Researcher: The starting design is a 70-residue minibinder against a class I SAM-dependent methyltransferase from Limosilactobacillus fermentum, possibly just one domain of it.

Target sequence: MQSTKYKLIDRVVGETRLAATDQVLDLGCGHGAVMLAVAKHLEAPGKVTGVDIWKKVDQAGNSQAATQAVIEAAGVSQVAQLQTADMTALPFNDNQFDAVFASLSLHNVKPKQARRQALTEALRVLKPGGRLVIIDIEHSGEYRRALATLGAQEIEVINAGLDGVYGVMVTRVLTASK

Starting design: MLTEEELTEVLFLNFERERRIYRGILREYDRRRGRLSLAESADILEDAIYALDDVEMALEEYIEQLRRLA

In silico complex, binder last:
């Protein structure tokens, strides 16, 4: 297990200051690292919903069933659920979530117009005053400018520090509010 | 785990990487300028603006690291 990645995620989730009953969305949830970190802060009826398209990049373990098993093994099924969805066309209502996370997922959406659409959808499903948190290794300038154009407020980008270094690439944490 | 010296070098190399990306976009624009539509030109130059933001952020991060160690 990559312990520095989990340390970064735990810190970022903690700094978001979730309420126990918050509704949280995790875009491109993959193996569930953000979902597990978020679930530590939630009590029913609070819930984290993880969405992914479950691309077959790893037939042995990169599937919805594998991530569901991680959730069950962690004992957080009462506050964590999975759903198949494309982040460019989310099957959720406007103003549904208190917070939206995207960790190491948005950079895989191509081209830049599709990433713009994903950001539009993230803001659409956020409640007014809700927080968007993006953890990524690329495109922070694109995200910042796109979010400003889309009317997001309090846009901040910070370096993730030692926990976020991948070769010569650094991880940045972007936060914004609706 | 990275030492402070190793982190300083990573931040410099990351700044150099971002500079190369930005300059690469501008070279592509220069090479194709006479053959691009107005929409294509705007699209490439938008990519350059995005890349320039990343250069600024990387440079600021490197400067901050130098100041921390000074």
């Amino acid at each position: 297990m990559q312990s520095t990645k989990y340390k970064l995620i735990d810190r970022v989730v903690g700094e978001t200051r979730l309420a126990a009953t918050d509704q949280v969305l995790d875009l491109g949830c993959g193996h569930g690292a953000v979902m597990l970190a978020v679930a530590k802060h939630l009590e029913a009826p609070g819930k984290v919903t993880g969405v992914d398209i479950w691309k077959k990049v790893d037939q042995a373990g990169n599937s919805q069933a594998a991530t569901q098993a991680v959730i069950e093994a962690a004992g957080v099924s009462q506050v964590a659920q999975l759903q198949t969805a494309d982040m460019t066309a989310l099957p959720f209502n406007d103003n549904q979530f208190d917070a939206v996370f995207a960790s190491l997922s948005l950079h895989n959406v191509k081209p830049k117009q599709a990433r713009r659409q994903a950001l539009t959808e993230a803001l659409r499903v956020l409640k007014p005053g809700g927080r968007l948190v993006i953890i990524d290794i690329e495109h922070s300038g694109e995200y910042r400018r796109a979010l400003a154009t889309l009317g997001a407020q309090e846009i901040e980008v910070i370096n993730a520090g030692l926990d976020g270094v991948y070769g010569v690439m650094v991880t940045r944490v972007l936060t914004a509010s609706k | 785990m990275l030492t402070e010296e190793e982190l300083t070098e990573v931040l410099f190399l990351n700044f150099e990487r971002e500079r190369r990306i930005y300059r690469g976009i501008l070279r592509e624009y220069d090479r194709r300028r006479g053959r691009l539509s107005l929409a294509e030109s705007a699209d490439i130059l938008e990519d350059a603006i995005y890349a320039l933001d990343d250069v600024e952020m990387a440079l600021e991060e490197y400067i901050e690291q130098l100041r921390r160690l000074a």

How does it sit?

Modeller: Every structure and binding outcome here is computed rather than measured. The binder's first helix and the loop before it cover the target's greasy loop residues Leu162, Val165, Val168 and Met169, along with Val170. Its second helix presents acidic side chains to the target's Lys112, Arg144, Arg145 and Arg172.

Researcher: Each variant modifies the best design so far, the incumbent, and is compared with it. Is E46D a stronger binder, a weaker one, or no different?

Modeller: Weaker, by prediction. Glu46, on the binder's second helix, forms a salt bridge with the target's Lys112. Aspartate keeps the charge but is a carbon shorter, so reach may matter, although the variant has no reliable pose to confirm that.

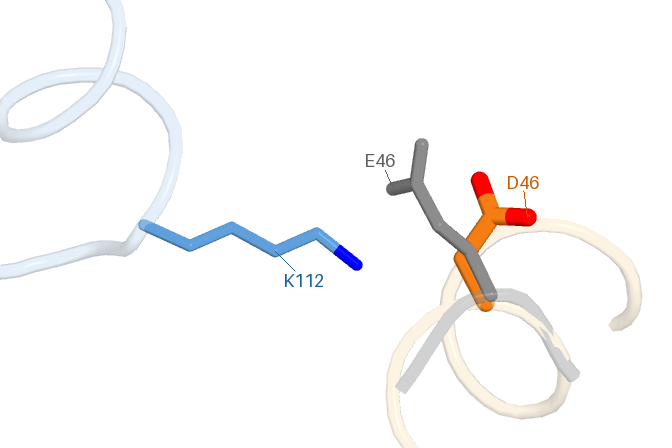
E46D near the target's Lys112, with the old side chain gray, the new one orange and target residues blue. Throughout, dashed lines are the polar contacts of just the one model drawn; the text goes by what most predictions agree on, which may be fewer bonds.

Researcher: Does M57Y undermine what the incumbent does well?

Modeller: No, it is predicted to build on it, and becomes the incumbent. Met57, further along the second helix, rests against the target's Ser140, Val157 and Arg172. Tyrosine keeps those contacts and hydrogen-bonds to Arg144, so a ring with a polar tip seems to suit this mixed surface. Elsewhere, the binder's Glu18 gains a salt bridge to Arg172, while its Glu61 loses a hydrogen bond to Asn159.

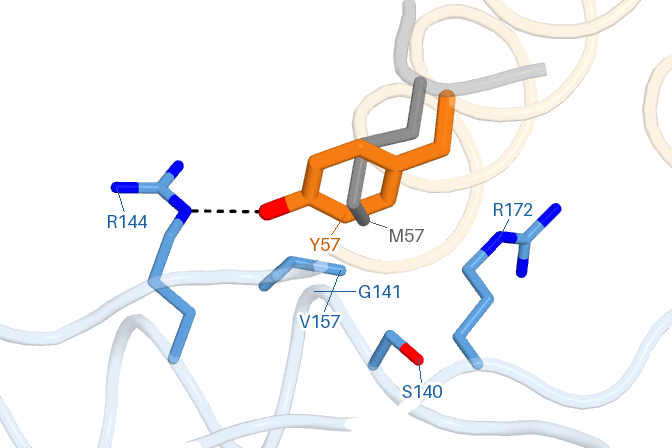
M57Y with the target's Ser140, Gly141, Arg144, Val157 and Arg172.

Researcher: Is D53H worth synthesizing if I want tighter binding?

Modeller: No, it is expected to bind far worse. The binder's Asp53 lies against the target's Gly141 and Arg145 and pairs with the charges of both Arg144 and Arg145. Histidine, with no negative charge, only grazes Arg144. The helix also appears to shift, as its Asp43 and Glu46 leave Lys112 for Arg145.

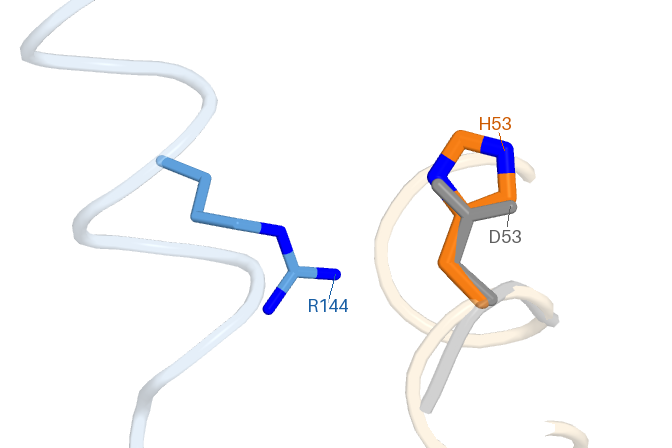
D53H beside the target's Arg144, with the old binder laid onto the new pose.

Researcher: Does E18D favour binding or disfavour it?

Modeller: It disfavours it in the prediction. Glu18, on the first helix, forms a salt bridge with the target's Arg172, but so does aspartate. The contacts do not explain the decline.

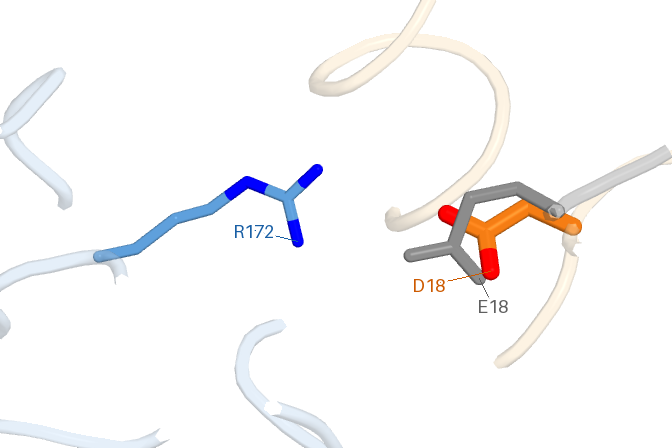
E18D beside the target's Arg172.

Researcher: Where does D43S + Y50F + A58S fall: stronger, weaker or unchanged?

Modeller: Stronger, as modelled, and all three substitutions carry forward. On the second helix, Ser43 keeps the backbone hydrogen bond to the target's Lys112 and trades aspartate's salt bridge for a further hydrogen bond. Phe50 still lies against the target's Glu142 and Arg145, giving up a hydrogen bond that tyrosine makes to Arg116 in the M57Y design. Ser58, like alanine, only brushes Arg172. The binder's Asp53 also loses its close packing against Arg145. These contacts offer no clear reason for the gain, and no single substitution can take the credit.

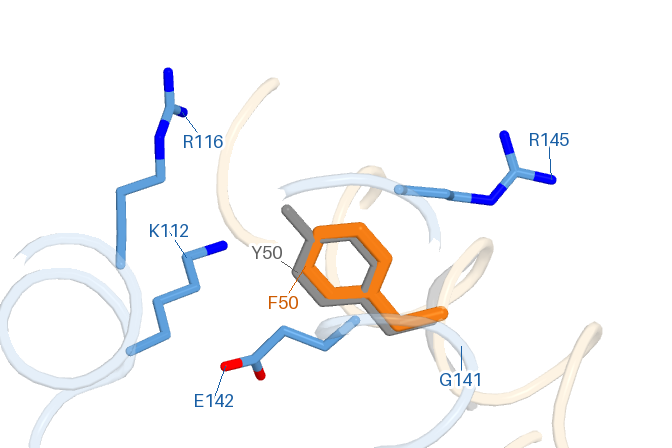
Y50F with the target's Lys112, Arg116, Gly141, Glu142 and Arg145.

Researcher: Does D54S undercut the incumbent?

Modeller: Yes, predicted binding falls sharply. The binder's Asp54 hydrogen-bonds to the backbone of the target's Gly141, in a helix. Serine is shorter and uncharged and may be unable to hold that bond, though its pose is too uncertain to tell.

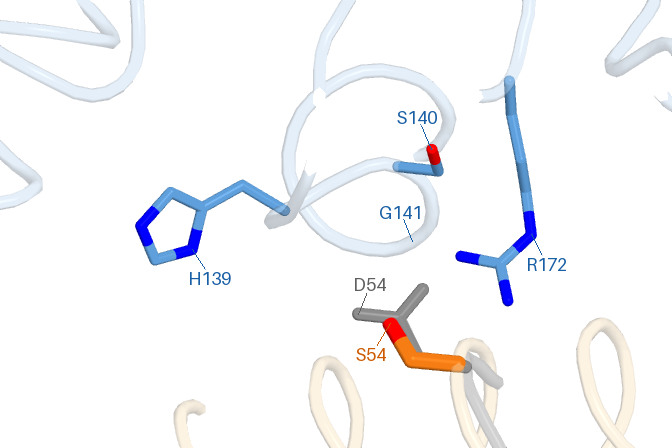
D54S near the target's His139, Ser140, Gly141 and Arg172, with the variant laid onto the earlier design's pose.

Researcher: Would Y57E be worth making?

Modeller: No, it is predicted to bind much worse, with no dependable pose. Glutamate might seem a natural partner for the target's Arg144 and Arg172, but the binder's Tyr57 also covers Ser140 and Val157. Methionine covers them too, which suggests this site needs nonpolar bulk more than charge.

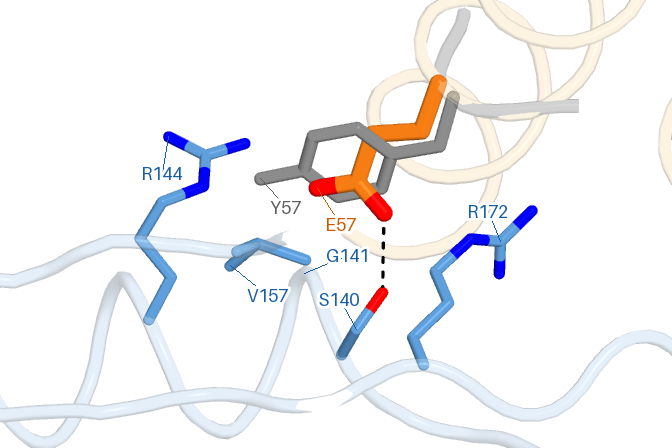
Y57E with the target's Ser140, Gly141, Arg144, Val157 and Arg172.

Researcher: Does S37T + S43E + Y57M help binding or hinder it?

Modeller: It hinders it greatly, according to the prediction. The binder's loop position 37 makes no lasting target contact with either residue. Glu43 keeps the backbone hydrogen bond to the target's Lys112, adds packing and a salt bridge there, and hydrogen-bonds to Gln113. Met57 retains tyrosine's packing but loses the bond to Arg144.

Elsewhere the binder gains some packing, but loses the salt bridges from its Glu18 to Arg172 and its Asp53 to Arg144, plus a hydrogen bond from its Glu64 to Asn159. Undoing M57Y plausibly contributes, though the combination prevents assigning blame.

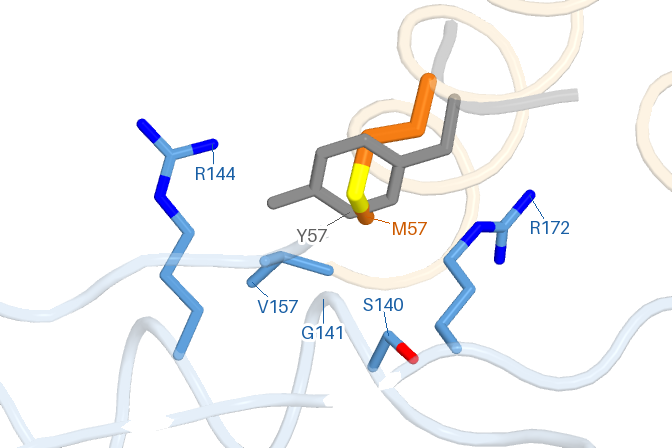
Y57M with the target's Ser140, Gly141, Arg144, Val157 and Arg172.

Researcher: How would you class L11W: stronger, weaker or the same?

Modeller: Far weaker, as computed. Leu11, on the first helix, touches the target's Val170 in the incumbent, and tryptophan does likewise. However, the binder's Leu2 loses contact with Val165. The large ring may nudge that end of the binder off the target's loop.

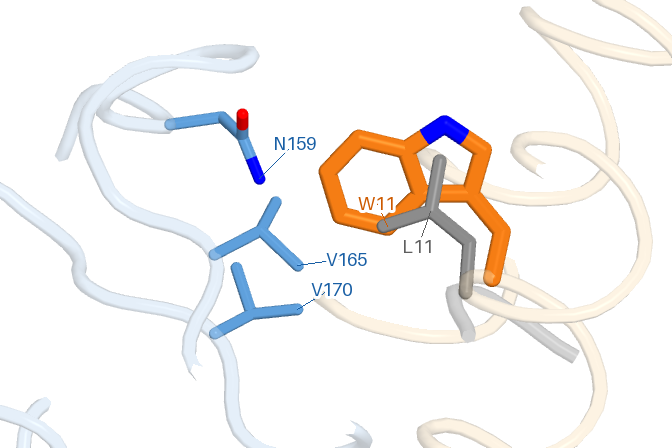
L11W with the target's Asn159, Val165 and Val170.

Researcher: Does S58Y erode what the incumbent has?

Modeller: Yes, severely in the prediction, leaving no trustworthy pose. The binder's Ser58 hardly meets the target's Arg172, yet that need not mean there is room to spare. Both alanine and serine are accommodated, so tyrosine may simply be too large.

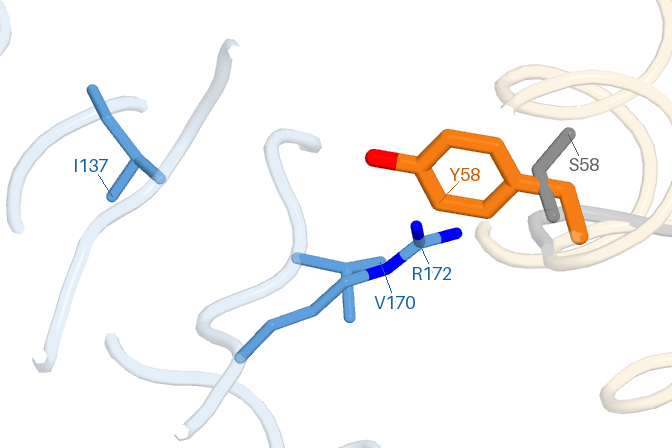
S58Y with the target's Ile137, Val170 and Arg172.

Researcher: Is D47S a candidate for synthesis?

Modeller: No, its expected binding is far poorer. The binder's Asp47 sits against the target's Lys112 and forms a salt bridge with it. Serine removes the charge, a likely cause, though the variant cannot be placed with confidence.

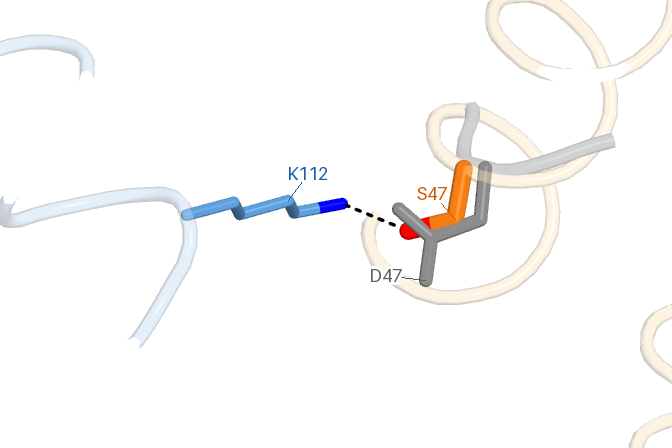
D47S near the target's Lys112.

Researcher: Does L7I + F50E + D54L work for binding or against it?

Modeller: Heavily against, by prediction, and no convincing pose emerges. Isoleucine reshapes the first helix's contact with the target's Leu162. Glutamate replaces the ring at position 50 with a negative charge beside the target's Glu142. Leucine's side chain cannot make Asp54's hydrogen bond to Gly141. Any of these could contribute.

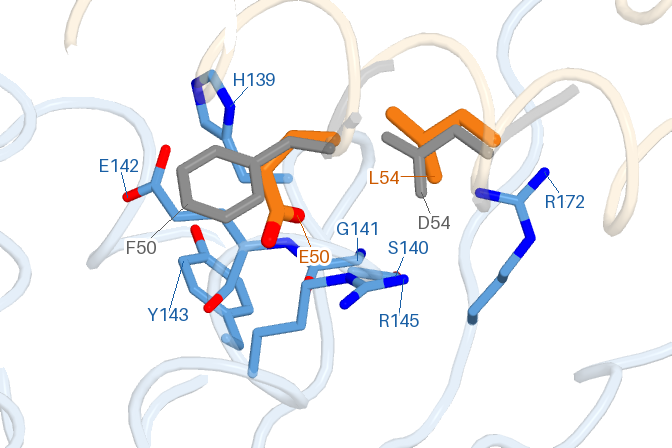
F50E + D54L with the target's His139, Ser140, Gly141, Glu142, Tyr143, Arg145 and Arg172, the variant laid onto the earlier design's pose.

Researcher: And L7F: stronger, weaker or no change?

Modeller: It is a stronger predicted binder and the new incumbent. Leu7 contacts only the target's Leu162, whereas phenylalanine also reaches Gly161 and Val165. The broader ring probably covers this hydrophobic loop better. The binder's Leu13 and Arg17 regain contact with Val168 and Met169 respectively, and its Glu61 takes over from Glu64 in hydrogen-bonding to Asn159.

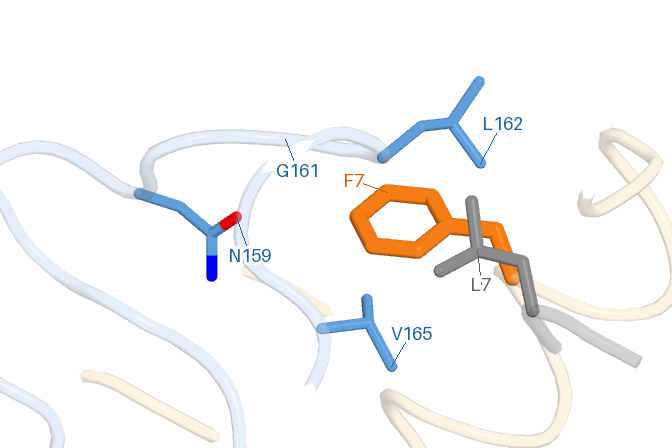
L7F with the target's Asn159, Gly161, Leu162 and Val165.

Researcher: Does F7G + E46Q + D53E compromise the incumbent?

Modeller: Yes, the modelled loss is large. Without the ring, Gly7 only skims the target's Leu162. Neutral Gln46 loses the salt bridge to Lys112, while Glu53 preserves those to Arg144 and Arg145. The binder's Leu11 and Asp54 pick up contacts, but its Leu2, Leu13 and Arg17 lose theirs with Leu162, Val168 and Met169. Positions 7 and 46 look the likelier causes, though neither substitution is isolated.

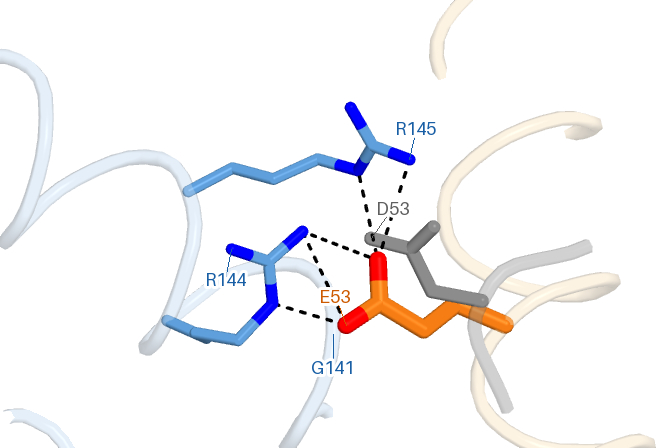
D53E with the target's Gly141, Arg144 and Arg145.

Researcher: Does E18Y merit synthesis for tighter binding?

Modeller: No, it is predicted to be much weaker. Tyrosine gives up Glu18's salt bridge and makes only glancing contact with the target's Ile137, Glu138, His139 and Arg172. New salt bridges from the binder's Arg17 to Glu138 and its Asp54 to Arg172 apparently do not compensate. Since aspartate also falls short, both charge and length may matter here.

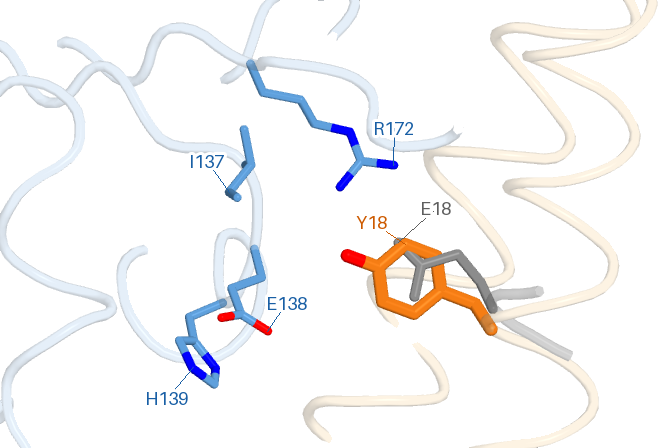
E18Y with the target's Ile137, Glu138, His139 and Arg172.

Researcher: Which design is best overall?

Modeller: The one carrying L7F + D43S + Y50F + M57Y + A58S. Its predicted binding is far better than the starting design's, with a confidently modelled interface.

Final design: MLTEEEFTEVLFLNFERERRIYRGILREYDRRRGRLSLAESASILEDAIFALDDVEYSLEEYIEQLRRLA

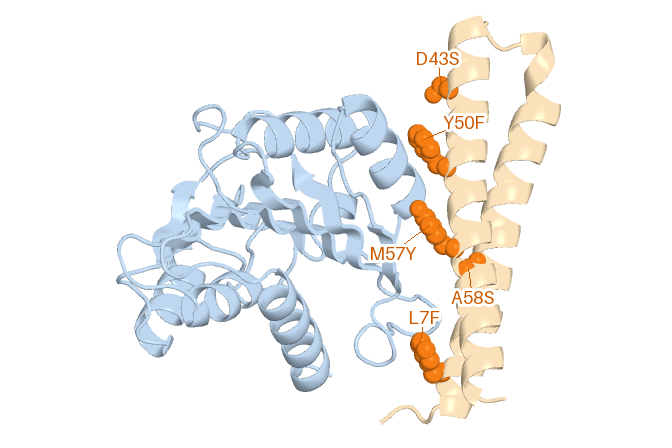
The whole final complex, with the target pale blue, the binder pale orange and side chains that differ from the start as orange spheres.

Researcher: What does this target want from a binder?

Modeller: The predictions favour acidic side chains facing its basic residues: the binder's Glu46 and Asp47 at Lys112, Asp53 at Arg144 and Arg145, and Glu18 and Glu61 at Arg172, with Asp54 bonding to the Gly141 backbone. They also favour well-placed rings, with Phe7 on the loop around Leu162 and Tyr57 covering Val157 while bonding to Arg144. Ser43, Phe50 and Ser58 are supported only as a set.

They argue against shortening the glutamates at binder positions 18 and 46, removing the charge at 18, 47, 53 or 54, putting glutamate at 57, and introducing large rings at 11 or 58.